Editing a nanobody against a bacterial heme oxygenase

Target sequence: MTLNSIRRRSVTAIITPETTSPDAVEQRFSARLKASTKRVHDNAEHSTFMEDLMGGKLDTSAYLRLINQYTYIYEALEEISQNLRESGNPLTDPFTLEGLDRTAAIHHDIRALGQTEIDVPLPATIEYVARIKATAQAPERFLAHHYLRYLGDLSGGQAVAALVARHYGIARDALTMYSFPQLPKPKVFKDEYRELLDRAPLSEEQREALIDEAMEGFRINAALFAQLGEQSGRL

Starting nanobody: QVQLAESGGGLVQPGGSLRLSCSASGGYLLILDMGWYRQAPGKQRELVASISLRSRGKTNYADSVKGRFTISRDNVEKRVYLEMNNLKPEDTAVYYCNAKSVRGEYWGQGTQVTVSS

This is the structural model for those sequences.
Amino acid sequence: MTLNSIRRRSVTAIITPETTSPDAVEQRFSARLKASTKRVHDNAEHSTFMEDLMGGKLDTSAYLRLINQYTYIYEALEEISQNLRESGNPLTDPFTLEGLDRTAAIHHDIRALGQTEIDVPLPATIEYVARIKATAQAPERFLAHHYLRYLGDLSGGQAVAALVARHYGIARDALTMYSFPQLPKPKVFKDEYRELLDRAPLSEEQREALIDEAMEGFRINAALFAQLGEQSGRL
Amino acid sequence: QVQLAESGGGLVQPGGSLRLSCSASGGYLLILDMGWYRQAPGKQRELVASISLRSRGKTNYADSVKGRFTISRDNVEKRVYLEMNNLKPEDTAVYYCNAKSVRGEYWGQGTQVTVSS
């Protein structure tokens, strides 16, 4: 045992802290995006309309009203996706897969549930479509809506499909908007999607714009669910 | 991890045709380009054809195969095909599938193509 060890303990010297910033650990961009949007995502997911729909307190008509509004949203998103596929854009090319497109599946599901005319768009739907269309020349903002819709469909949307099938007797053949037969297992797909986001050649300004746009997308989704809830709750 | 599996090689007479297939497992979104290289005995490996898995599907061909070979893709199955028509003895080689991804380059085990009378 050395006396140096004992002497160190008896010294009342102030340990000068080397400042280690607790925030110095760099996050992957996909993790930052998820963390930054968590509160607005949770607010949209826990809307009264969605809780009642998933809890069996509504009916097939309420589900139809939801996917009627989705028709406008996915058509807008997928029109931009198609244009980007055709013109080629280095930022979006890894993401704009035809196998993700939902428009045909949503129309199929509406017809399978016995509806022939599409509902008029709600005010939140109009705002959402306008917001999506405004991203046609801003690929980093387009990716925000792409991320929000498709990773949501591959995550929470799977639970929605299972619960509406169970509660309302909706057949799997009428829930095809949540079926992605052309994709690998959802976890593999989502992990690779996040890796593509992490490797995307985005400036910090573009990363901030993507996060801001995703936050707006979640806010508009919450507004949409609130408007759908007003329709369902009227007496 | 990306893994590549080739098929479709074999023995064919001059003027004949073969269709090679290659499938990729893993790296579904991460693979950018796929293609075919070949190596004849005593020669260096050379590009035959490549195709982008990006939106426009841009192709590239070696001069020696233009007009005779056609590369195509199935982005859903992560599969590429090489249609080889009007085969010549000079086309005899081991044909290797190649994939270029954001993580690096991957190769198949090779399939033998032999063009002989």
């Amino acid at each position: 045992m050395t006396l140096n060890s004992i002497r160190r303990r008896s010294v009342t010297a102030i340990i000068t802290p080397e400042t280690t910033s607790p925030d110095a650990v760099e996050q992957r961009f996909s993790a930052r995006l998820k963390a930054s949007t968590k509160r607005v995502h949770d607010n949209a997911e826990h809307s009264t309309f969605m809780e009642d729909l998933m809890g069996g307190k509504l009916d097939t008509s309420a589900y139809l009203r939801l996917i009627n509004q989705y028709t406008y949203i996915y058509e807008a998103l997928e029109e931009i996706s198609q244009n980007l596929r055709e013109s080629g854009n280095p930022l979006t090319d890894p993401f704009t897969l035809e196998g993700l497109d939902r428009t045909a599946a949503i129309h199929h599901d509406i017809r399978a549930l016995g509806q022939t005319e599409i509902d008029v768009p709600l005010p939140a739907t109009i705002e959402y479509v306008a917001r999506i269309k405004a991203t046609a020349q801003a690929p980093e903002r387009f990716l925000a809506h792409h991320y929000l819709r498709y990773l949501g469909d591959l995550s929470g949307g799977q639970a929605v499909a299972a619960l509406v099938a169970r509660h309302y007797g909706i057949a799997r053949d009428a829930l095809t908007m949540y079926s992605f037969p052309q994709l690998p297992k959802p976890k593999v797909f989502k992990d690779e999607y996040r890796e593509l986001l992490d490797r995307a050649p985005l400036s910090e300004e573009q990363r901030e714009a993507l996060i801001d746009e995703a936050m707006e997308g979640f806010r508009i989704n919450a507004a949409l669910f609130a408007q759908l809830g007003e329709q369902s709750g009227r007496l | 991890q990306v893994q590549l599996a080739e098929s479709g090689g074999g023995l064919v007479q001059p003027g004949g045709s073969l269709r090679l297939s290659c499938s990729a497992s893993g790296g579904y979104l991460l693979i950018l380009d796929m293609g075919w290289y070949r190596q004849a005995p005593g020669k260096q490996r050379e590009l035959v054809a490549s195709i982008s898995l990006r939106s426009r599907g841009k192709t590239n061909y070696a001069d020696s195969v233009k007009g005779r070979f056609t590369i195509s893709r199935d982005n859903v199955e992560k599969r590429v095909y090489l249609e080889m028509n009007n085969l010549k003895p000079e086309d005899t080689a081991v044909y290797y599938c190649n994939a270029k991804s954001v993580r690096g380059e991957y190769w198949g085990q090779g399939t033998q193509v032999t063009v002989s009378s």

The site on the heme oxygenase combined two mostly helical stretches. One ran from R85 to E98 and included D93, P94 and L97. The other ran from a loop at P181 to P184 into a helix carrying the nonpolar V188, F189 and L196 beside the charged E192, E195 and R199. In the starting design, the nanobody's CDR1 lay along that helix, CDR2 met the region around target P94, and CDR3 reached target E195 and R199.

All structures and binding outcomes here were computed, not measured. Numbering is sequential along each chain rather than by an antibody scheme, and every edit was made in the binder.

1. V102->R changed a CDR3 valine that rested against target R199 and hydrogen-bonded to it through the backbone. The edit was predicted to weaken binding relative to the starting design and was dropped. No reliable pose emerged, but a likely explanation is that it replaced a small nonpolar contact with a positive charge beside the target's arginine, where binder R103 already placed one.

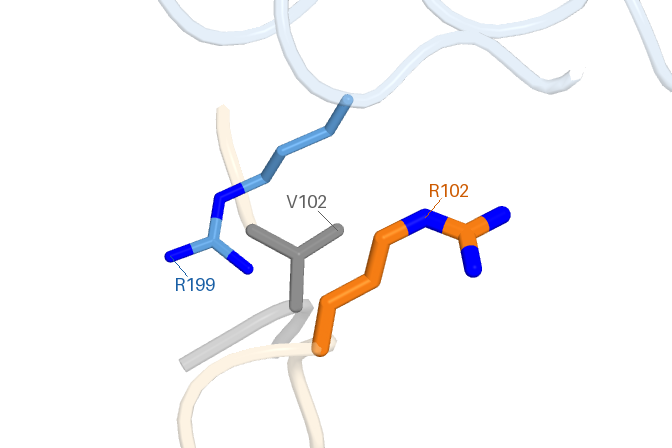
V102->R is overlaid on the earlier pose near target R199, with the old side chain gray, the new one orange and the target blue. Each close-up shows one of several predicted models, with close polar atoms joined by dashes; the text goes by what most predictions agree on, which may be fewer bonds.

2. R54->L/S55->T altered neighbours in CDR2. Binder R54 had leaned on target D93 and P94, while S55 contacted target R85 and hydrogen-bonded to D93. This design ranked lower than the start, which stayed in place. Its binding geometry was uncertain. Leucine lacks arginine's reach and polar tip, and threonine adds a branch near the backbone, so either edit could have been responsible.

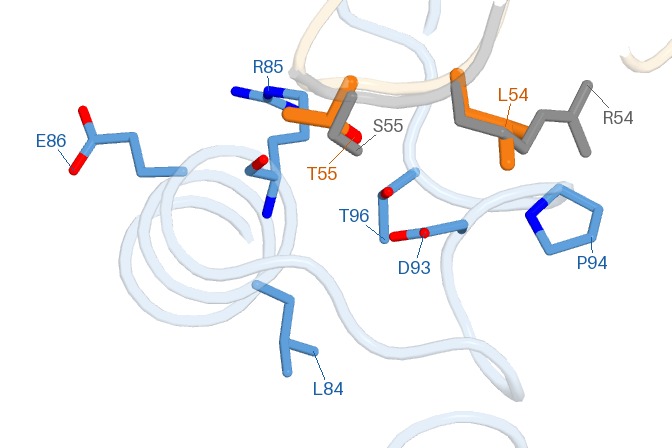
R54->L/S55->T is laid onto the earlier pose, with target R85, D93 and P94 among the residues drawn.

3. Y28->S removed a CDR1 ring that lay against target P184 and V188, at a position whose backbone hydrogen-bonded to target E192. Predicted affinity fell, and the tyrosine was retained. The variant could not be placed with confidence. Serine can still offer the same backbone bond, which suggests that the large side chain mattered, through either contact or its influence on loop shape.

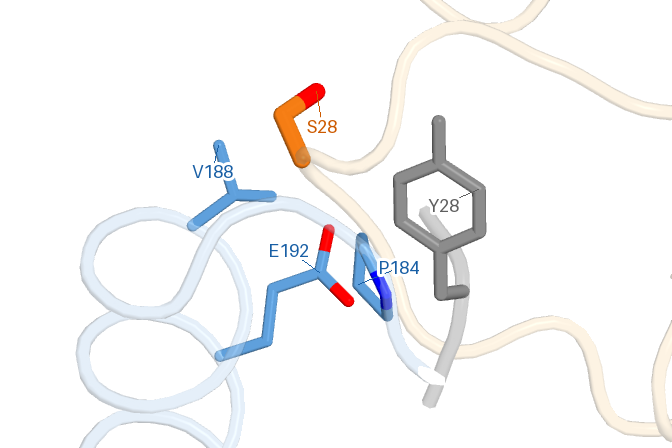
Y28->S is superimposed on the earlier pose beside target P184, V188 and E192.

4. K100->E reversed the charge of a CDR3 residue that had no consistent contact with the target. The result was expected to be a weaker binder and was set aside. There was no dependable pose, and the contacts do not explain the loss.

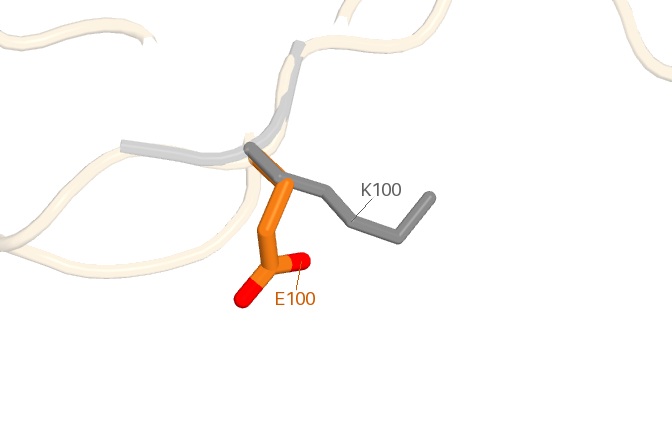
K100->E is shown on the earlier pose, with no target residue close enough to draw.

5. R56->N shortened a CDR2 residue that only grazed target R85, E86 and S87. Predicted affinity rose, making this the best design so far. N56 kept a faint contact with target R85, and binder S55 lost its hydrogen bond to target D93, so that bond appeared dispensable. Removing a positive charge near R85 may have eased repulsion, although such light contacts are thin evidence.

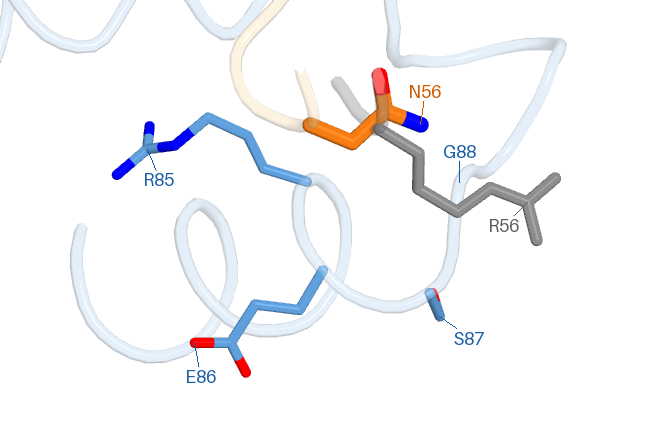
R56->N is shown beside target R85, E86, S87 and G88.

6. L32->V/R54->K, made with N56 in place, changed two binder residues that both sat against target P94, with R54 also contacting D93. The pair was predicted to impair binding and was not kept. The new contacts could not be established. Both edits preserve the general chemistry while shortening the side chain, so reach toward P94 may have mattered, but their effects cannot be separated.

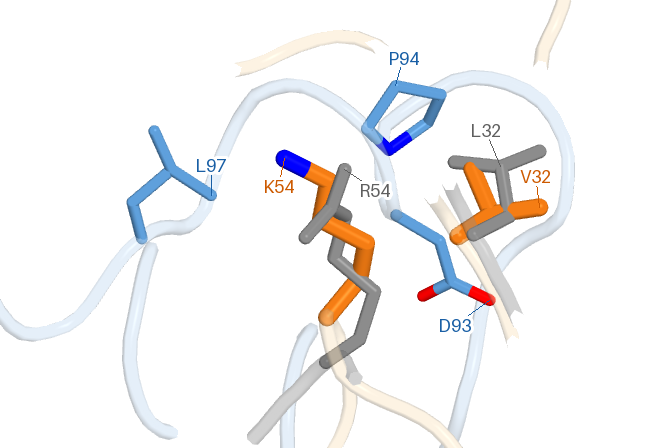
L32->V/R54->K is shown with target D93, P94 and L97.

7. Y28->P replaced a tyrosine that by then contacted target L183, P184, K185, V188 and F189. It also hydrogen-bonded to the K185 backbone and, through its own backbone, to target E192. The design ranked far lower than the best design so far and was discarded. No convincing pose was found. Proline removes the aromatic ring, lacks a backbone NH and restricts the chain, so it plausibly disrupted the way CDR1 met E192.

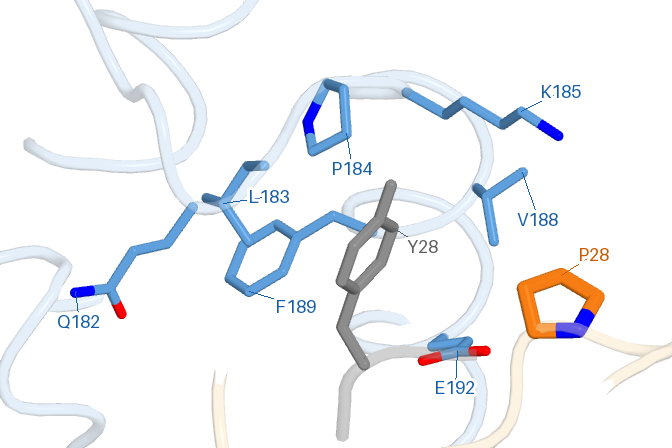
Y28->P is overlaid on the earlier pose near target P184, K185, V188, F189 and E192.

8. G26->M/L30->P changed two CDR1 positions. Binder G26 had only brushed target E192, whereas L30 nestled against target E192, E195 and L196. Predicted affinity fell sharply, and neither edit was carried forward. The complex could not be modelled reliably. Proline may have removed the leucine's packing and bent the loop, though losing the flexible glycine could also have contributed.

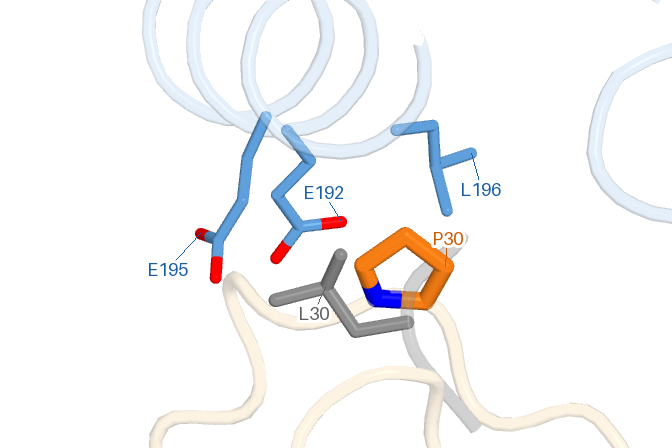
L30->P is laid onto the earlier pose beside target E192, E195 and L196.

9. Y28->W put a larger aromatic in place of the tyrosine that lay along target L183 to K185, V188 and F189, with hydrogen bonds to K185 and E192. This was predicted to strengthen binding, and W28 joined N56 in the best design so far. Surprisingly, the tryptophan made only a glancing contact with target E192. Elsewhere, binder G27 gained a backbone hydrogen bond to E192, and binder R54 gained contact with target L97. The benefit may therefore have come from how the loops settled on the target rather than from direct packing by the ring.

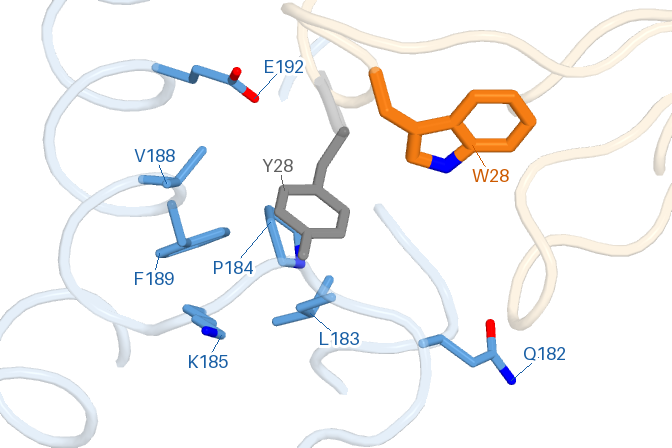
Y28->W is shown with target residues including P184, K185, V188, F189 and E192.

10. R54->Y exchanged the CDR2 arginine, which now hydrogen-bonded to the backbone of target D93 and P94 and lay against P94 and L97. The variant was expected to be a much weaker binder, so R54 stayed. Its pose was unresolved. Arginine's flexible stem and hydrogen-bond donors suit exposed backbone carbonyls, and a rigid tyrosine probably could not reproduce that fit. The earlier leucine and lysine designs were consistent with this, though each carried a second edit.

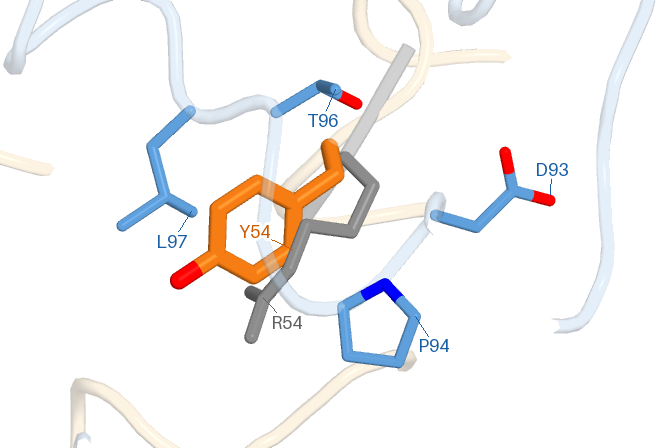
R54->Y is superimposed on the earlier pose near target D93, P94, T96 and L97.

11. G27->K added a long, positive side chain where the binder's backbone hydrogen-bonded to target E192. Predicted affinity was essentially unchanged, and the best design so far kept its glycine. K27 lay against E192 without forming a salt bridge, and the backbone bond was no longer seen. One contact may simply have been traded for another.

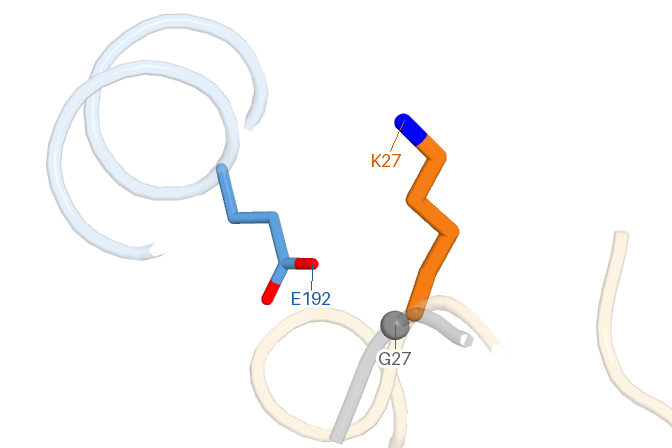
G27->K is shown next to target E192.

12. L32->R put a charge in place of the CDR1 leucine that rested on target P94. This design ranked lower and was dropped. R32 found no steady partner on the target, while binder R54 lost its hydrogen bonds to the D93 and P94 backbone and its contact with L97. The leucine probably both covered the nonpolar proline ring and helped position R54, which a second arginine may have repelled.

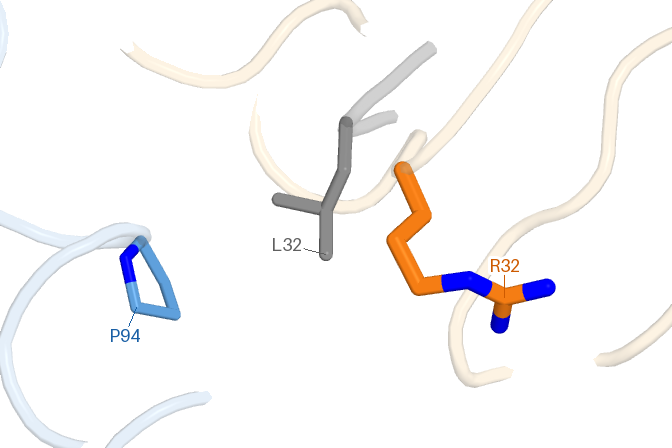
L32->R is shown beside target P94.

13. L30->I swapped in an isomer of the leucine that contacted target E192, E195 and L196. The edit was predicted to impair binding severely, so the leucine remained. No trustworthy pose was obtained. With size and hydrophobicity nearly unchanged, shape is the likely cause: isoleucine branches next to the backbone and may have fitted poorly against the helix or strained CDR1.

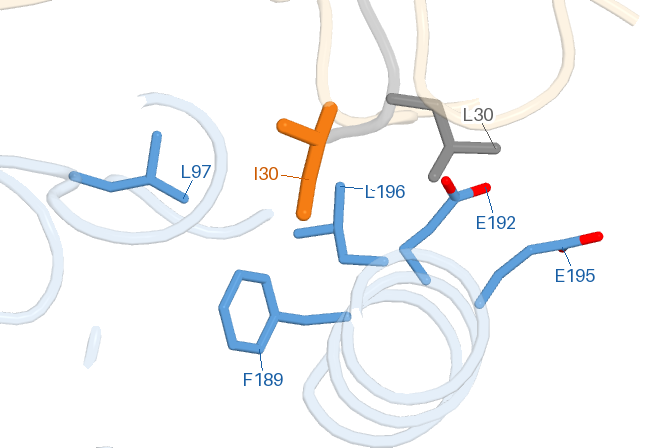
L30->I is shown with target L97, F189, E192, E195 and L196.

14. G26->P/L29->D changed the glycine at the fringe of target E192 and a leucine seated among target L97, F189, E192, Y193 and L196. The L29 backbone also hydrogen-bonded to E192. Predicted affinity fell steeply, and both edits were discarded. The binder's placement was uncertain. Aspartate would bring a negative charge into a largely nonpolar patch beside a glutamate, a plausible penalty, but the proline could also have distorted the loop.

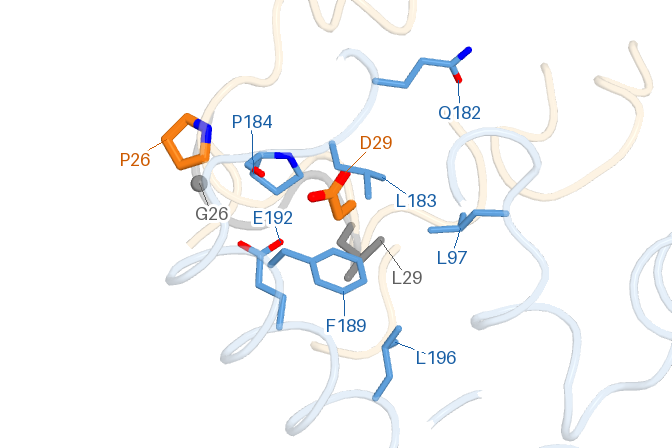
G26->P/L29->D is overlaid on the earlier pose near target L97, F189, E192 and L196.

15. G26->E/L32->Y replaced the same glycine, which skimmed target E192, along with the leucine against target P94. The design ranked far below the best design so far and was not kept. It gave no clear binding geometry. Glutamate may have been repelled by E192, or tyrosine may have crowded the space by P94, and the pairing leaves both possibilities open.

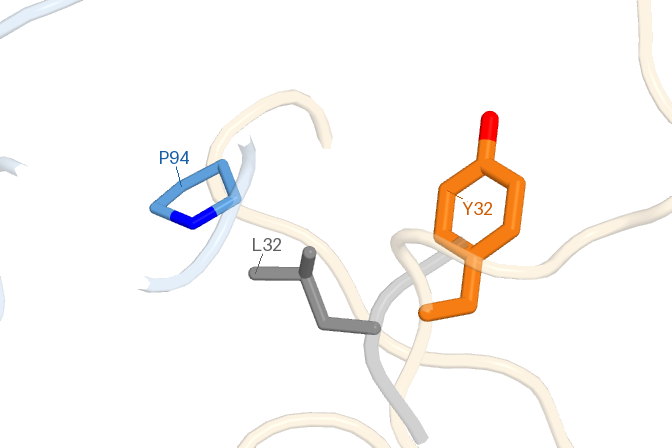
L32->Y is laid onto the earlier pose beside target P94.

16. L29->Y/S55->G changed the leucine that contacted target L97, F189, E192, Y193 and L196, plus a CDR2 serine that by then only lightly touched target R85 and E98. Together they were predicted to improve binding, and both were carried forward. Y29 kept the backbone bond to E192 and the contacts with F189 and E192, but met target L183 and V188 in place of L97, Y193 and L196. G55 had only marginal contact with target R85 and T96. The aromatic ring may have suited this neighbouring nonpolar surface, and glycine may have relaxed CDR2, but neither edit was tested alone.

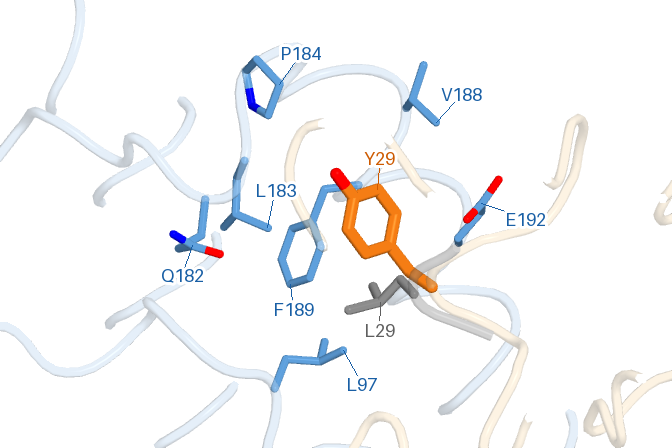
L29->Y is shown with target residues including L97, L183, V188, F189 and E192.

17. R103->S removed a CDR3 arginine that formed a salt bridge with target E195 while sitting near the like charge of target R199. The edit was predicted to weaken binding greatly and was rejected. Although the variant had no reliable pose, the result suggests that the salt bridge was worth considerably more than any relief from repulsion.

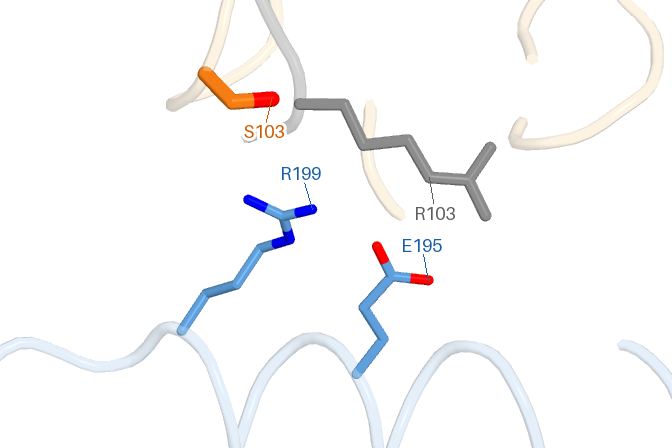
R103->S is superimposed on the earlier pose near target E195 and R199.

The best design overall was design 16, which carried Y28->W/L29->Y/S55->G/R56->N and ranked far higher than the start.

Final sequence: QVQLAESGGGLVQPGGSLRLSCSASGGWYLILDMGWYRQAPGKQRELVASISLRGNGKTNYADSVKGRFTISRDNVEKRVYLEMNNLKPEDTAVYYCNAKSVRGEYWGQGTQVTVSS

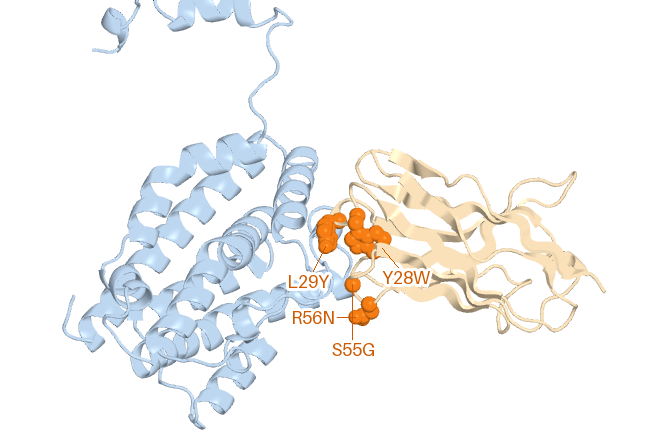
The final complex is shown with the target pale blue, the binder pale orange and the side chains that differ from the start as orange spheres.

The final interface was modelled with moderate confidence. The backbones of binder G27, W28 and Y29 hydrogen-bonded to target E192, while Y29 and L30 covered the surrounding surface. Binder L32 and R54 met target P94, V102 lay against target L196 and R199, and R103 paired with target E195. From the framework, R73 formed a salt bridge with target E98, and V76 contacted target Q182.

For this target, the predictions favor a CDR1 that presents its backbone to E192, with a large aromatic at binder position 28, a bulky residue able to pack on nonpolar surface at 29, and leucine specifically at 30 and 32. They also favor arginine at 54 for the target backbone around P94, valine over arginine at 102, and arginine at 103 for E195. At the edge, asparagine was preferred to arginine at 56, and glycine at 55 did well alongside Y29. They argue against prolines in CDR1, acidic residues near target E192, added positive charge at binder 32 or 102, and charge reversal at 100, although the evidence on acids near E192 and on prolines at 26 and 30 came only from paired edits.